Q: A cysteine sits amid the hydrophobic side chains of the helical site this minibinder is designed against. The target is a helix-turn-helix DNA binding domain protein from Stormageddonvirus.

Target sequence: MTTGEQLRDEGMQQVDETHTAWREHADQVMAALIELRRPFSANDFNEHMAAFGLEPHHPSSIGALFGGYAKRGLIVRCGTARPTKASSHARTYAQWIAADVAFPSTPEANLRRALAALSDIRARVEAASQTPVDPYDRDGLMRVRSFRECLDIVDDEIDRRRDDNGRPT

Starting binder: DDDDDDFEAFAADGGDFRERLFFRLMRLLKALMRIIEMLENGDDDEDEYDEALQIFFKRLKKLEKVMAQ

The predicted pose of the binder on its target:
């Protein structure tokens, strides 16, 4: 009764069940980390997952999990681990926090965040456009020019938004 | 108001750094402006807001990746 086709099907079913168990526990750990209302990293996630003895089906599953939570707006990046520990091989980890802690979900707070994001995009494009470049570095000059053109685009969007608010200028 | 094809034209021109940067920036700004409009208009549909926010963060990461290159 057992054939090679049946054995492959059983192996695939067992892998699926292991991945499903990992995902269920991973979601439980993420919910617990979010509820702590303080910064956490993939290292904290891995320490909690070690208690279940489960490994992800693919090494990138943790990054995809965190990316999915961030895409859903449940966590946000709030920092990185400090790399300057003396003489240690310190690992740098992105730090995350529950979005509700960092950004209350009121319409007024969300609008402030959205306008701050626009301002931050402008500041980052502006900084990139001001990077010093050797005048003989054509690739660097084209890169800075590209950022300068992007800055104009951002300023146009900011100006369009301001028309409706009656901003004095 | 019918300007979506302008952003697709940037993408269709093929991809050096300048073209990828412009494409990512325009898509990000469009997503952000949609969020701002929903918030100013008092749109209470949480699912629509959640989707728009997810799109914004996805596009922000893509722009950040291009800018880091």
């Amino acid at each position: 009764m057992t054939t090679g086709e049946q054995l492959r099907d059983e192996g695939m079913q067992q892998v699926d069940e292991t991945h499903t168990a990992w995902r269920e526990h991973a979601d439980q750990v993420m919910a617990a980390l979010i509820e702590l209302r303080r910064p956490f990293s993939a290292n904290d996630f891995n320490e909690h997952m070690a208690a279940f003895g489960l490994e992800p089906h693919h090494p990138s599953s943790i990054g995809a999990l965190f990316g999915g939570y961030a895409k859903r707006g449940l966590i946000v990046r709030c920092g990185t681990a400090r790399p300057t520990k003396a003489s240690s091989h310190a690992r740098t980890y992105a730090q995350w926090i529950a979005a509700d802690v960092a950004f209350p979900s009121t319409p007024e707070a969300n609008l402030r965040r959205a306008l701050a994001a626009l301002s931050d995009i402008r500041a980052r494009v502006e900084a990139a456009s001001q990077t010093p470049v050797d005048p003989y570095d054509r690739d660097g000059l084209m890169r800075v020019r590209s950022f300068r053109e992007c800055l104009d685009i951002v300023d146009d969007e900011i100006d369009r938004r301001r028309d409706d608010n009656g901003r004095p200028t | 108001d019918d300007d979506d094809d302008d952003f697709e034209a940037f993408a269709a021109d093929g991809g050096d750094f300048r073209e990828r940067l412009f494409f990512r920036l325009m898509r990000l700004l469009k997503a952000l402006m949609r969020i701002i409009e929903m918030l100013e208009n008092g749109d209470d549909d949480e699912d629509e807001y959640d989707e728009a926010l997810q799109i914004f963060f996805k596009r922000l990461k893509k722009l950040e990746k291009v800018m880091a290159q």

How do the two meet?

A: Every structure and outcome here is computed, with no measurement behind it. The binder's second helix lays L21, F22 and L25 around that cysteine, target C150, within a nonpolar stripe running from F17 to L39. Binder R18, E40 and E64 form salt bridges with target E149, R161 and R124, respectively. This design is the first parent sequence, and a variant that improves on its parent replaces it.

Q: What happens with F17I and L25E in the binder?

A: The pair is predicted to be severely damaging. In the parent sequence, F17 rests against target R143, S146 and F147, and L25 against C150, I153 and V154. The variant has no reliable placement. Burying glutamate in that nonpolar patch is a likely cost, though the lost ring may matter too.

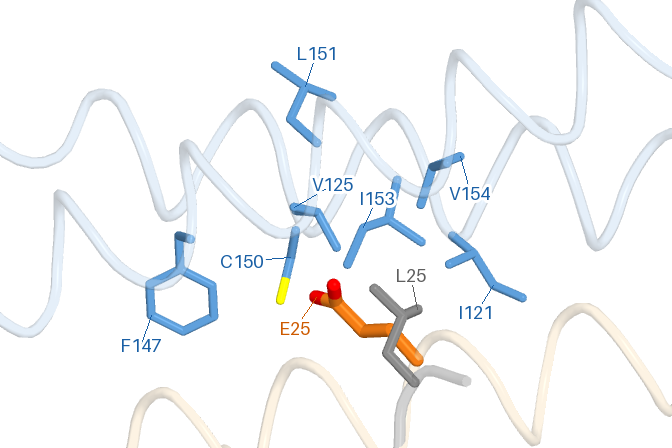
L25E is overlaid on the parent pose near target C150, I153 and V154, with the old side chain gray, the new one orange and target residues blue. Throughout, dashed lines are the polar contacts of just the one model drawn; the text counts only contacts that most of the models share.

Q: What about F17Y, L21Q, L32M and M67R?

A: Heavy damage is predicted, and the binding arrangement becomes uncertain. Binder F17, L21 and third-helix M67 normally converge on target F147, while L32 meets A114 and L118. Surrounding F147 with more polar groups plausibly hurts, but no single change can be blamed.

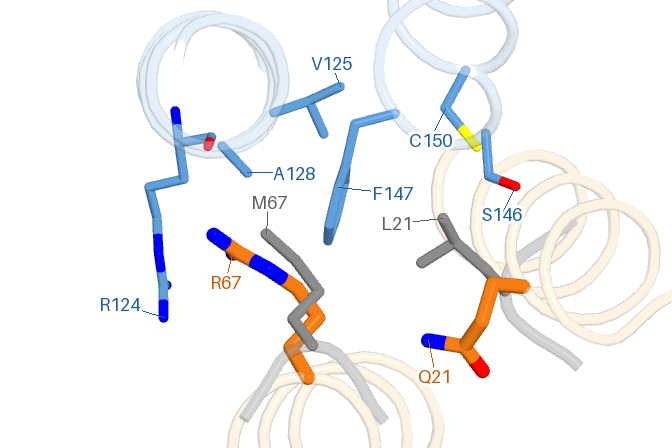
M67R and L21Q are overlaid on the parent pose near target R124, V125, F147 and C150.

Q: And R18D with Q54E?

A: This is predicted to be very damaging, leaving no dependable complex. Binder R18 lies against target S146 and pairs with E149, so aspartate would swap attraction for repulsion. That seems the likelier cause, since binder Q54 makes no lasting contact.

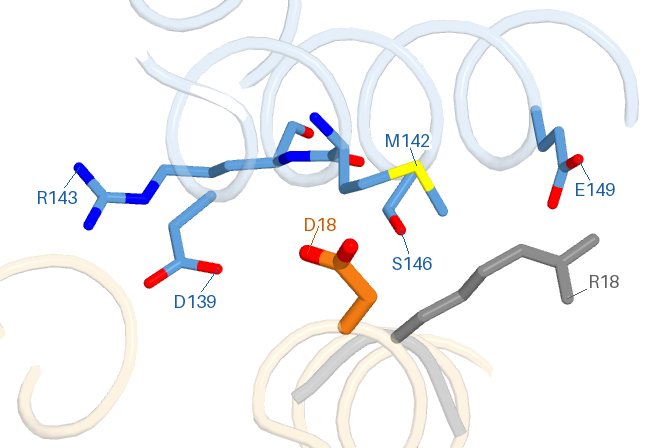
R18D is shown with target R143, S146 and E149.

Q: How do L39V and E64I fare?

A: They are predicted to be damaging, though less drastically, and the new contacts are unclear. Valine may fall short of target N110 and L111, which L39 reaches, and isoleucine cannot keep E64's salt bridge to target R124.

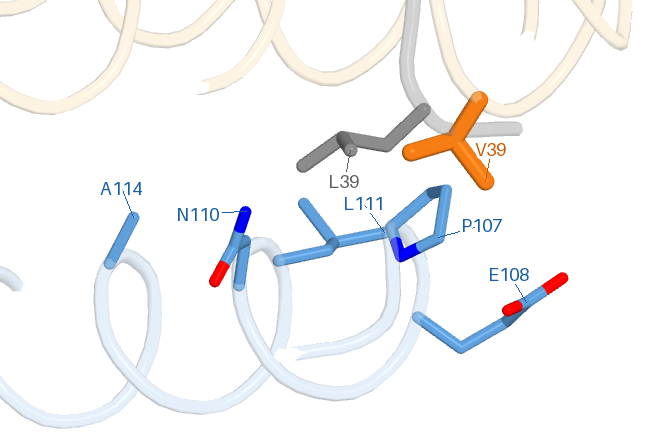
L39V appears beside target N110, L111 and A114.

Q: What do L21N and F56L do?

A: They are predicted to be highly damaging, with the binder's position unresolved. L21 covers target S146, F147 and C150, whereas third-helix F56 only grazes A117. A polar asparagine within the hydrophobic stripe is the more natural suspect.

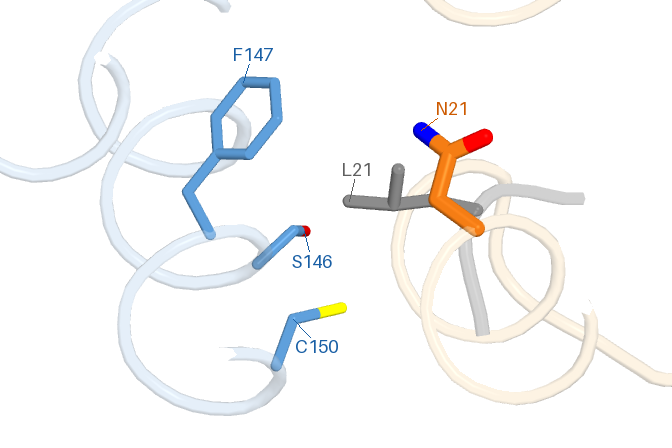
L21N is superimposed on the parent pose beside target S146, F147 and C150.

Q: Suppose the changes are F17S and I36F?

A: The prediction is again severely damaging, without a trustworthy fit. Serine would leave much of target F147 uncovered, and a rigid phenyl ring may crowd the space I36 fills between target L111, A114 and R161.

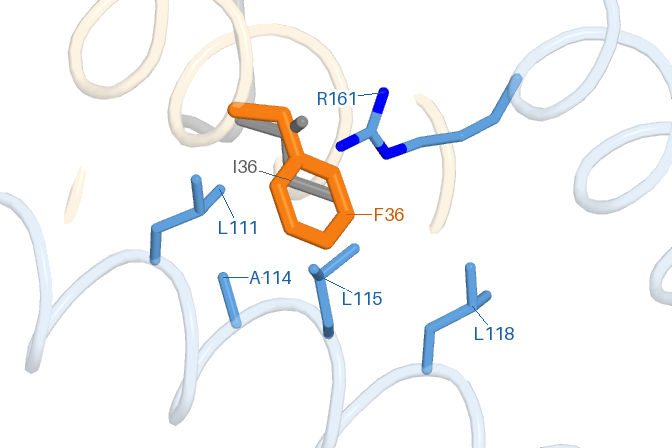
I36F is placed on the parent pose among target L111, A114 and R161.

Q: What comes of R18A and L28E?

A: Together they are predicted to be strongly damaging, and no clear docking emerges. Alanine gives up the salt bridge to target E149, while glutamate puts a charge where binder L28 meets target I121. Either could account for the loss.

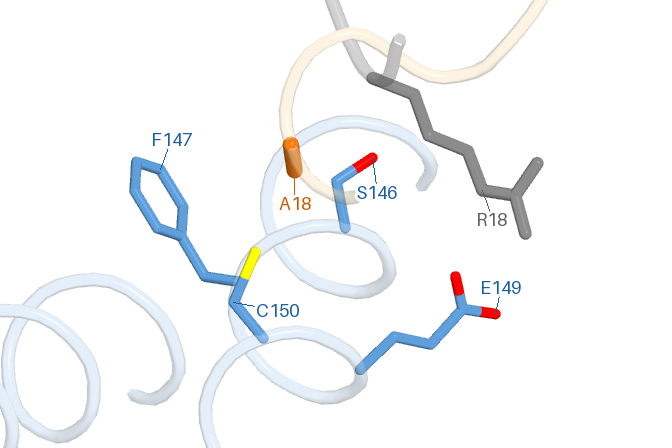
R18A is overlaid on the parent pose near target S146 and E149.

Q: How about F17L, L25V, M26K and E64L?

A: That set is predicted to be badly damaging, with no credible arrangement to inspect. Smaller side chains at binder 17 and 25 would thin the cover over target F147 and C150. Lysine brings charge to where M26 meets target I153, and the salt bridge to R124 is forfeited. These possible costs cannot be separated.

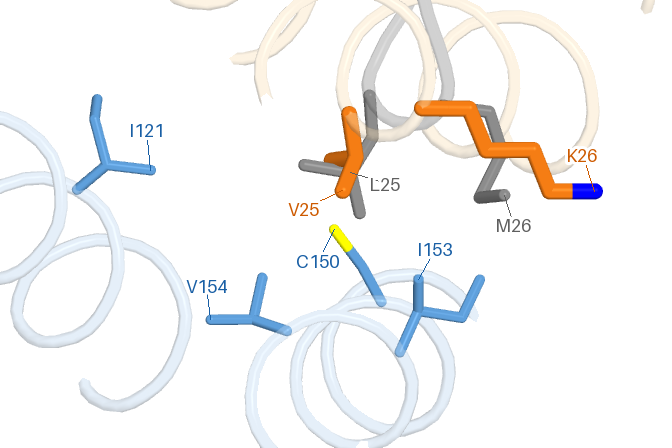
L25V and M26K are shown with target C150, I153 and V154.

Q: And M67E with Q69Y?

A: A large damaging effect is predicted, and the pose is indeterminate. Binder M67 nestles against target R124, V125 and F147 and makes a backbone hydrogen bond to R143, which the terminal Q69 only brushes. Glutamate probably suits this partly greasy niche poorly.

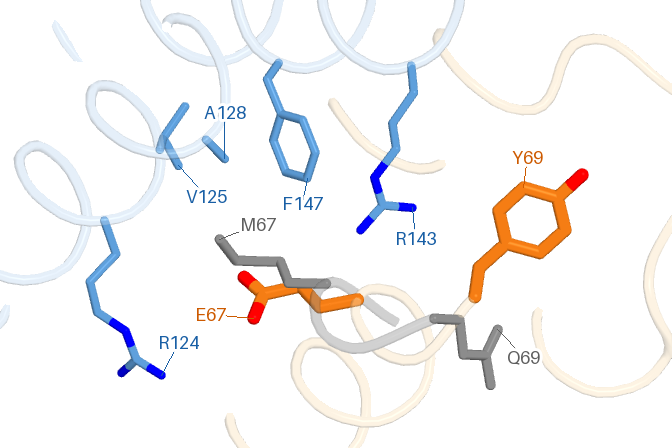
M67E and Q69Y are set on the parent pose near target V125, R143 and F147.

Q: What about F22V with M67Q?

A: This too is predicted to be very damaging, with no settled binding mode. Valine lacks the broad ring F22 lays over target E149 and C150. Glutamine roughly matches methionine's length, but its amide may be too polar beside target V125 and F147.

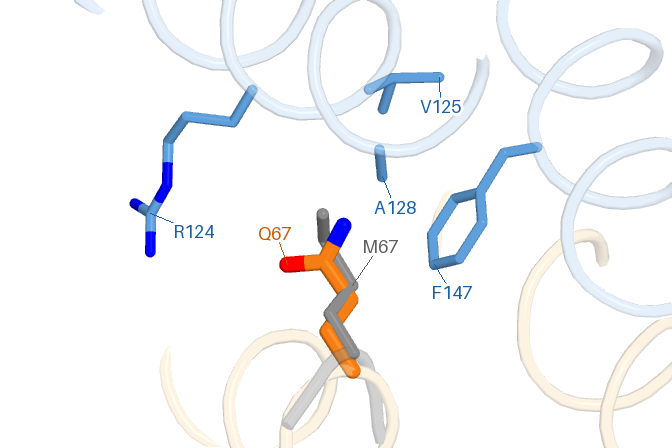
M67Q is overlaid on the parent pose beside target R124, V125 and F147.

Q: Where do L32M and E40M lead?

A: They are predicted to be severely damaging, and the binder cannot be placed with confidence. E40 normally leans on target L111 and pairs with R161, a charge match methionine cannot supply. A more flexible chain at binder 32 may also fit target A114 and L118 less snugly.

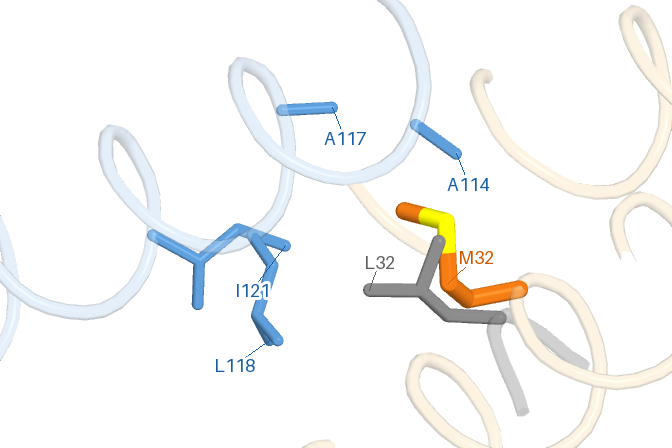
L32M appears with target A114, A117 and L118.

Q: What happens with I35V and D50N?

A: The pair is predicted to be advantageous, and this variant becomes the parent sequence. Binder V35 skims target A114 just as isoleucine does, and position 50, in the third helix, has no consistent contact either way. The contacts do not explain the gain.

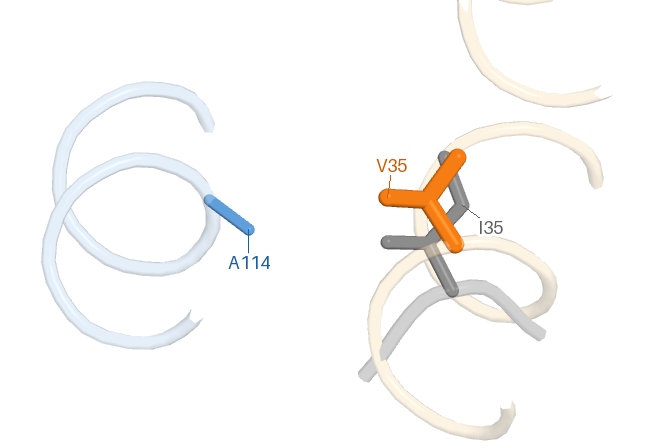
I35V is shown next to target A114.

Q: From that parent, what do R18L and V35L do?

A: They are predicted to be highly damaging, leaving the complex ill defined. Binder V35 is only marginally in touch with target A114, so suspicion falls mainly on losing R18's salt bridge to target E149.

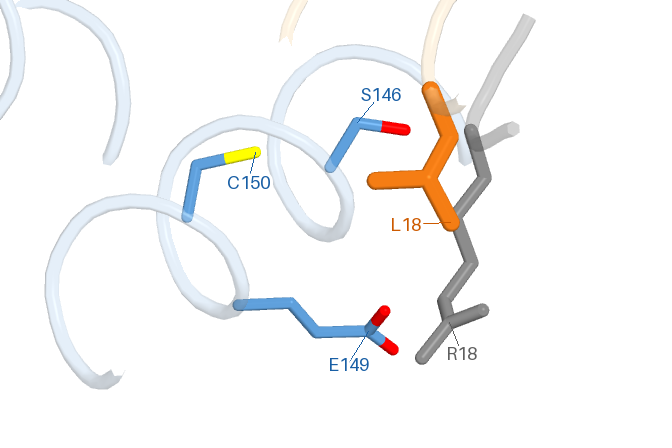
R18L appears near target S146, E149 and C150.

Q: And R18N with L25W?

A: Severe damage is predicted. Binder N18 hydrogen-bonds to target S146 but lacks the bridge to E149. W25 keeps leucine's partners, reaches target I121 and V125, and hydrogen-bonds to the backbone of C150. The binder shifts, gaining contacts with target P107, N110 and L115, while its F17 leaves S146, L28 leaves I121 and L32 leaves A114. The added contacts apparently do not repay the lost bridge and altered seating.

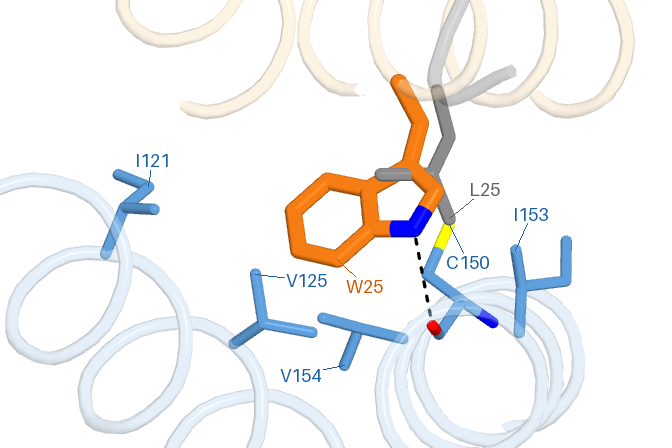
L25W is shown among target I121, V125, C150, I153 and V154.

Q: What about L32Y, M33L, E40D and Y49W?

A: These are predicted to be strongly damaging. Binder Y32 trades target A117 for L115, L33 keeps R161 but loses L118, and W49 moves from the edge of N110 to P107. D40 loses both L111 and the R161 salt bridge, suggesting that reach matters as well as charge. As the pose moves, binder L53 and F56 gain contacts while L28, I36 and L39 give some up.

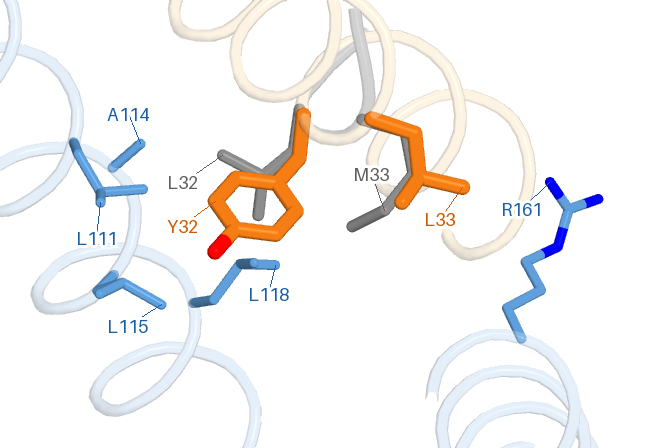
L32Y and M33L appear near target L115, L118 and R161, with the parent binder overlaid on the new pose.

Q: How do V35A and Q69S fare?

A: They are predicted to be damaging. Binder A35 loses the faint contact with target A114, while S69 keeps the backbone hydrogen bond to R143. The binder resettles, bringing its L60 onto target I121 and M67 onto V125, but parting L32 from A117, M33 from L118 and E40 from L111. That exchange may be the cost.

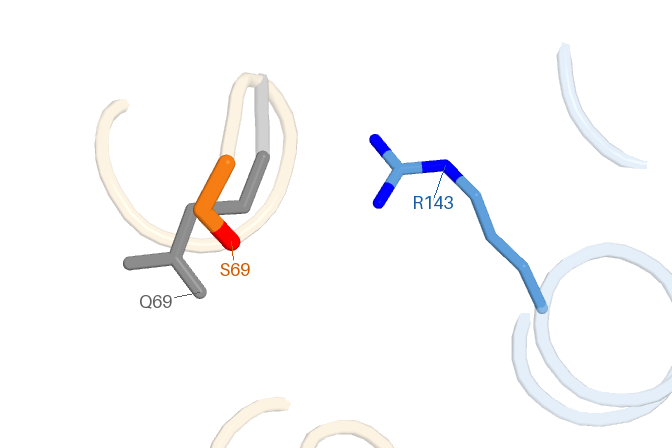
Q69S is shown beside target R143, with the parent binder overlaid on the new pose.

Q: What comes of D6A and F17W?

A: This variant is predicted to be advantageous and takes over as the parent sequence. W17 meets the same target residues as phenylalanine, R143, S146 and F147, and neighbouring binder R18 gains a hydrogen bond to S146. The larger ring may cover this patch better. First-helix position 6 has no steady contact before or after, though a contribution from D6A cannot be excluded.

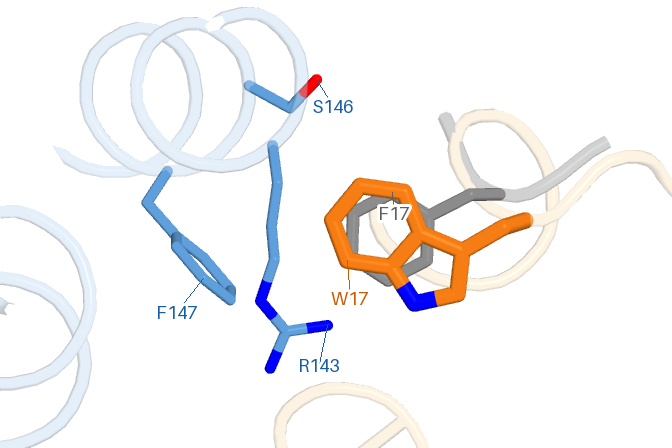
F17W appears against target R143, S146 and F147, with the parent binder overlaid on the new pose.

Q: And L32Y, M33Y, L39S and N50M?

A: They are predicted to be very damaging, with no convincing placement. In the parent sequence, L32 sits against target A117 and L118, M33 lightly touches E157 and R161, and L39 meets N110; binder N50 has no regular partner. Adjacent tyrosines may crowd the interface while serine removes nonpolar surface. Both variants containing L32Y fare poorly, though neither isolates it.

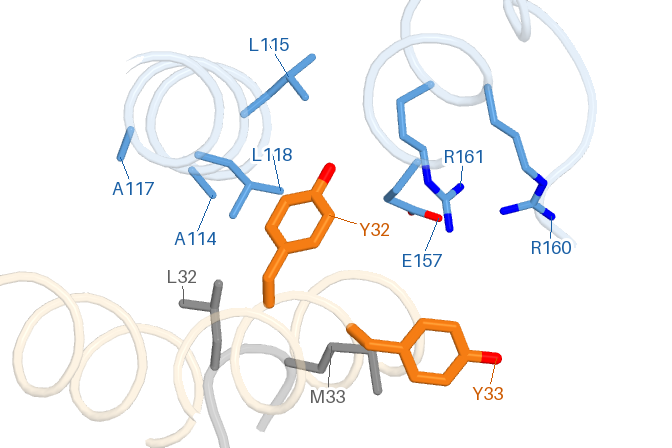
L32Y and M33Y are shown with target A117, L118, E157 and R161.

Q: What about L28Y, E46Q, F57N and L60K?

A: The combination is predicted to be advantageous and is carried forward. Y28 keeps leucine's contact with target I121. Binder positions 46 and 57 stay off the interface, and K60 drops leucine's glancing touch on target R124. Elsewhere, binder L63 and M67 close onto I121 and I36 gains L115, while L21 leaves S146. Fuller enclosure of target I121 may explain the gain, but no one change can take the credit.

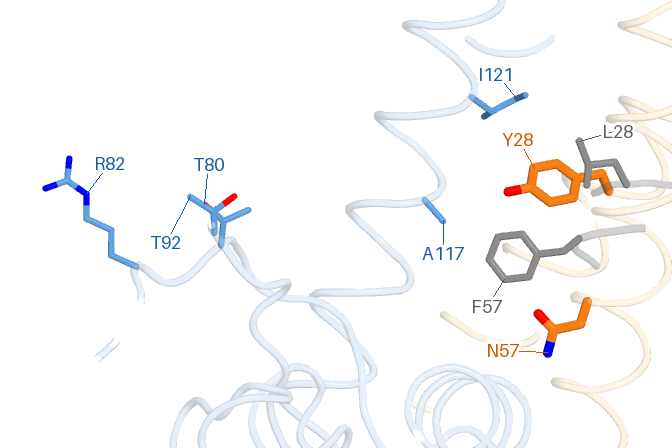
L28Y and F57N are shown with target T80, R82, T92, A117 and I121.

Q: Which design is best overall?

A: That last variant, which is predicted to be far better than the start and has a confidently modelled interface. It carries D6A, F17W, L28Y, I35V, E46Q, D50N, F57N and L60K.

Its sequence: DDDDDAFEAFAADGGDWRERLFFRLMRYLKALMRVIEMLENGDDDQDEYNEALQIFNKRKKKLEKVMAQ

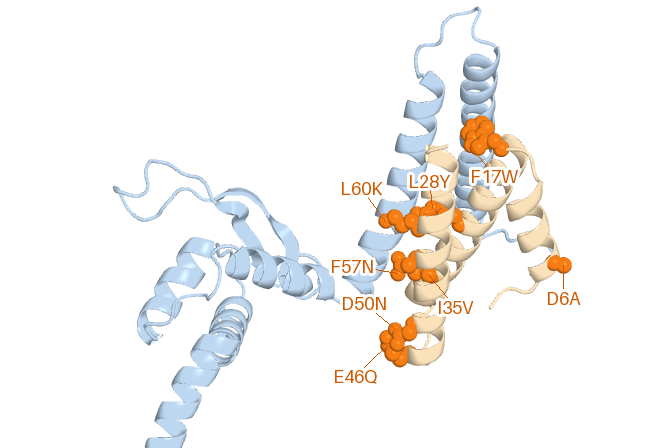
The final complex shows the target in pale blue and the binder in pale orange, with side chains that differ from the start as orange spheres.

Q: So what does this target want from a binder?

A: The predictions favor a continuous hydrophobic helix face, although the changes come in groups, so each position's preference is an inference. Binder 17 suits a large aromatic, tryptophan, against target F147. Binder L21, F22, L25 and L29 supply nonpolar cover for target C150, I153 and V154. Binder Y28, L63 and M67 gather around target I121, and aliphatic L32, I36 and L39 follow the target helix from N110 to L118.

They also favor long, complementary charges along the rim: binder R18 for target E149, E40 for R161 and E64 for R124. Every variant that replaces one of those is predicted to be damaging. The predictions likewise argue against charged or strongly polar side chains at binder 21, 25 and 67, an acid at 28, smaller residues at 17, 22 and 39, and bulky rings at 25, 32 and 36.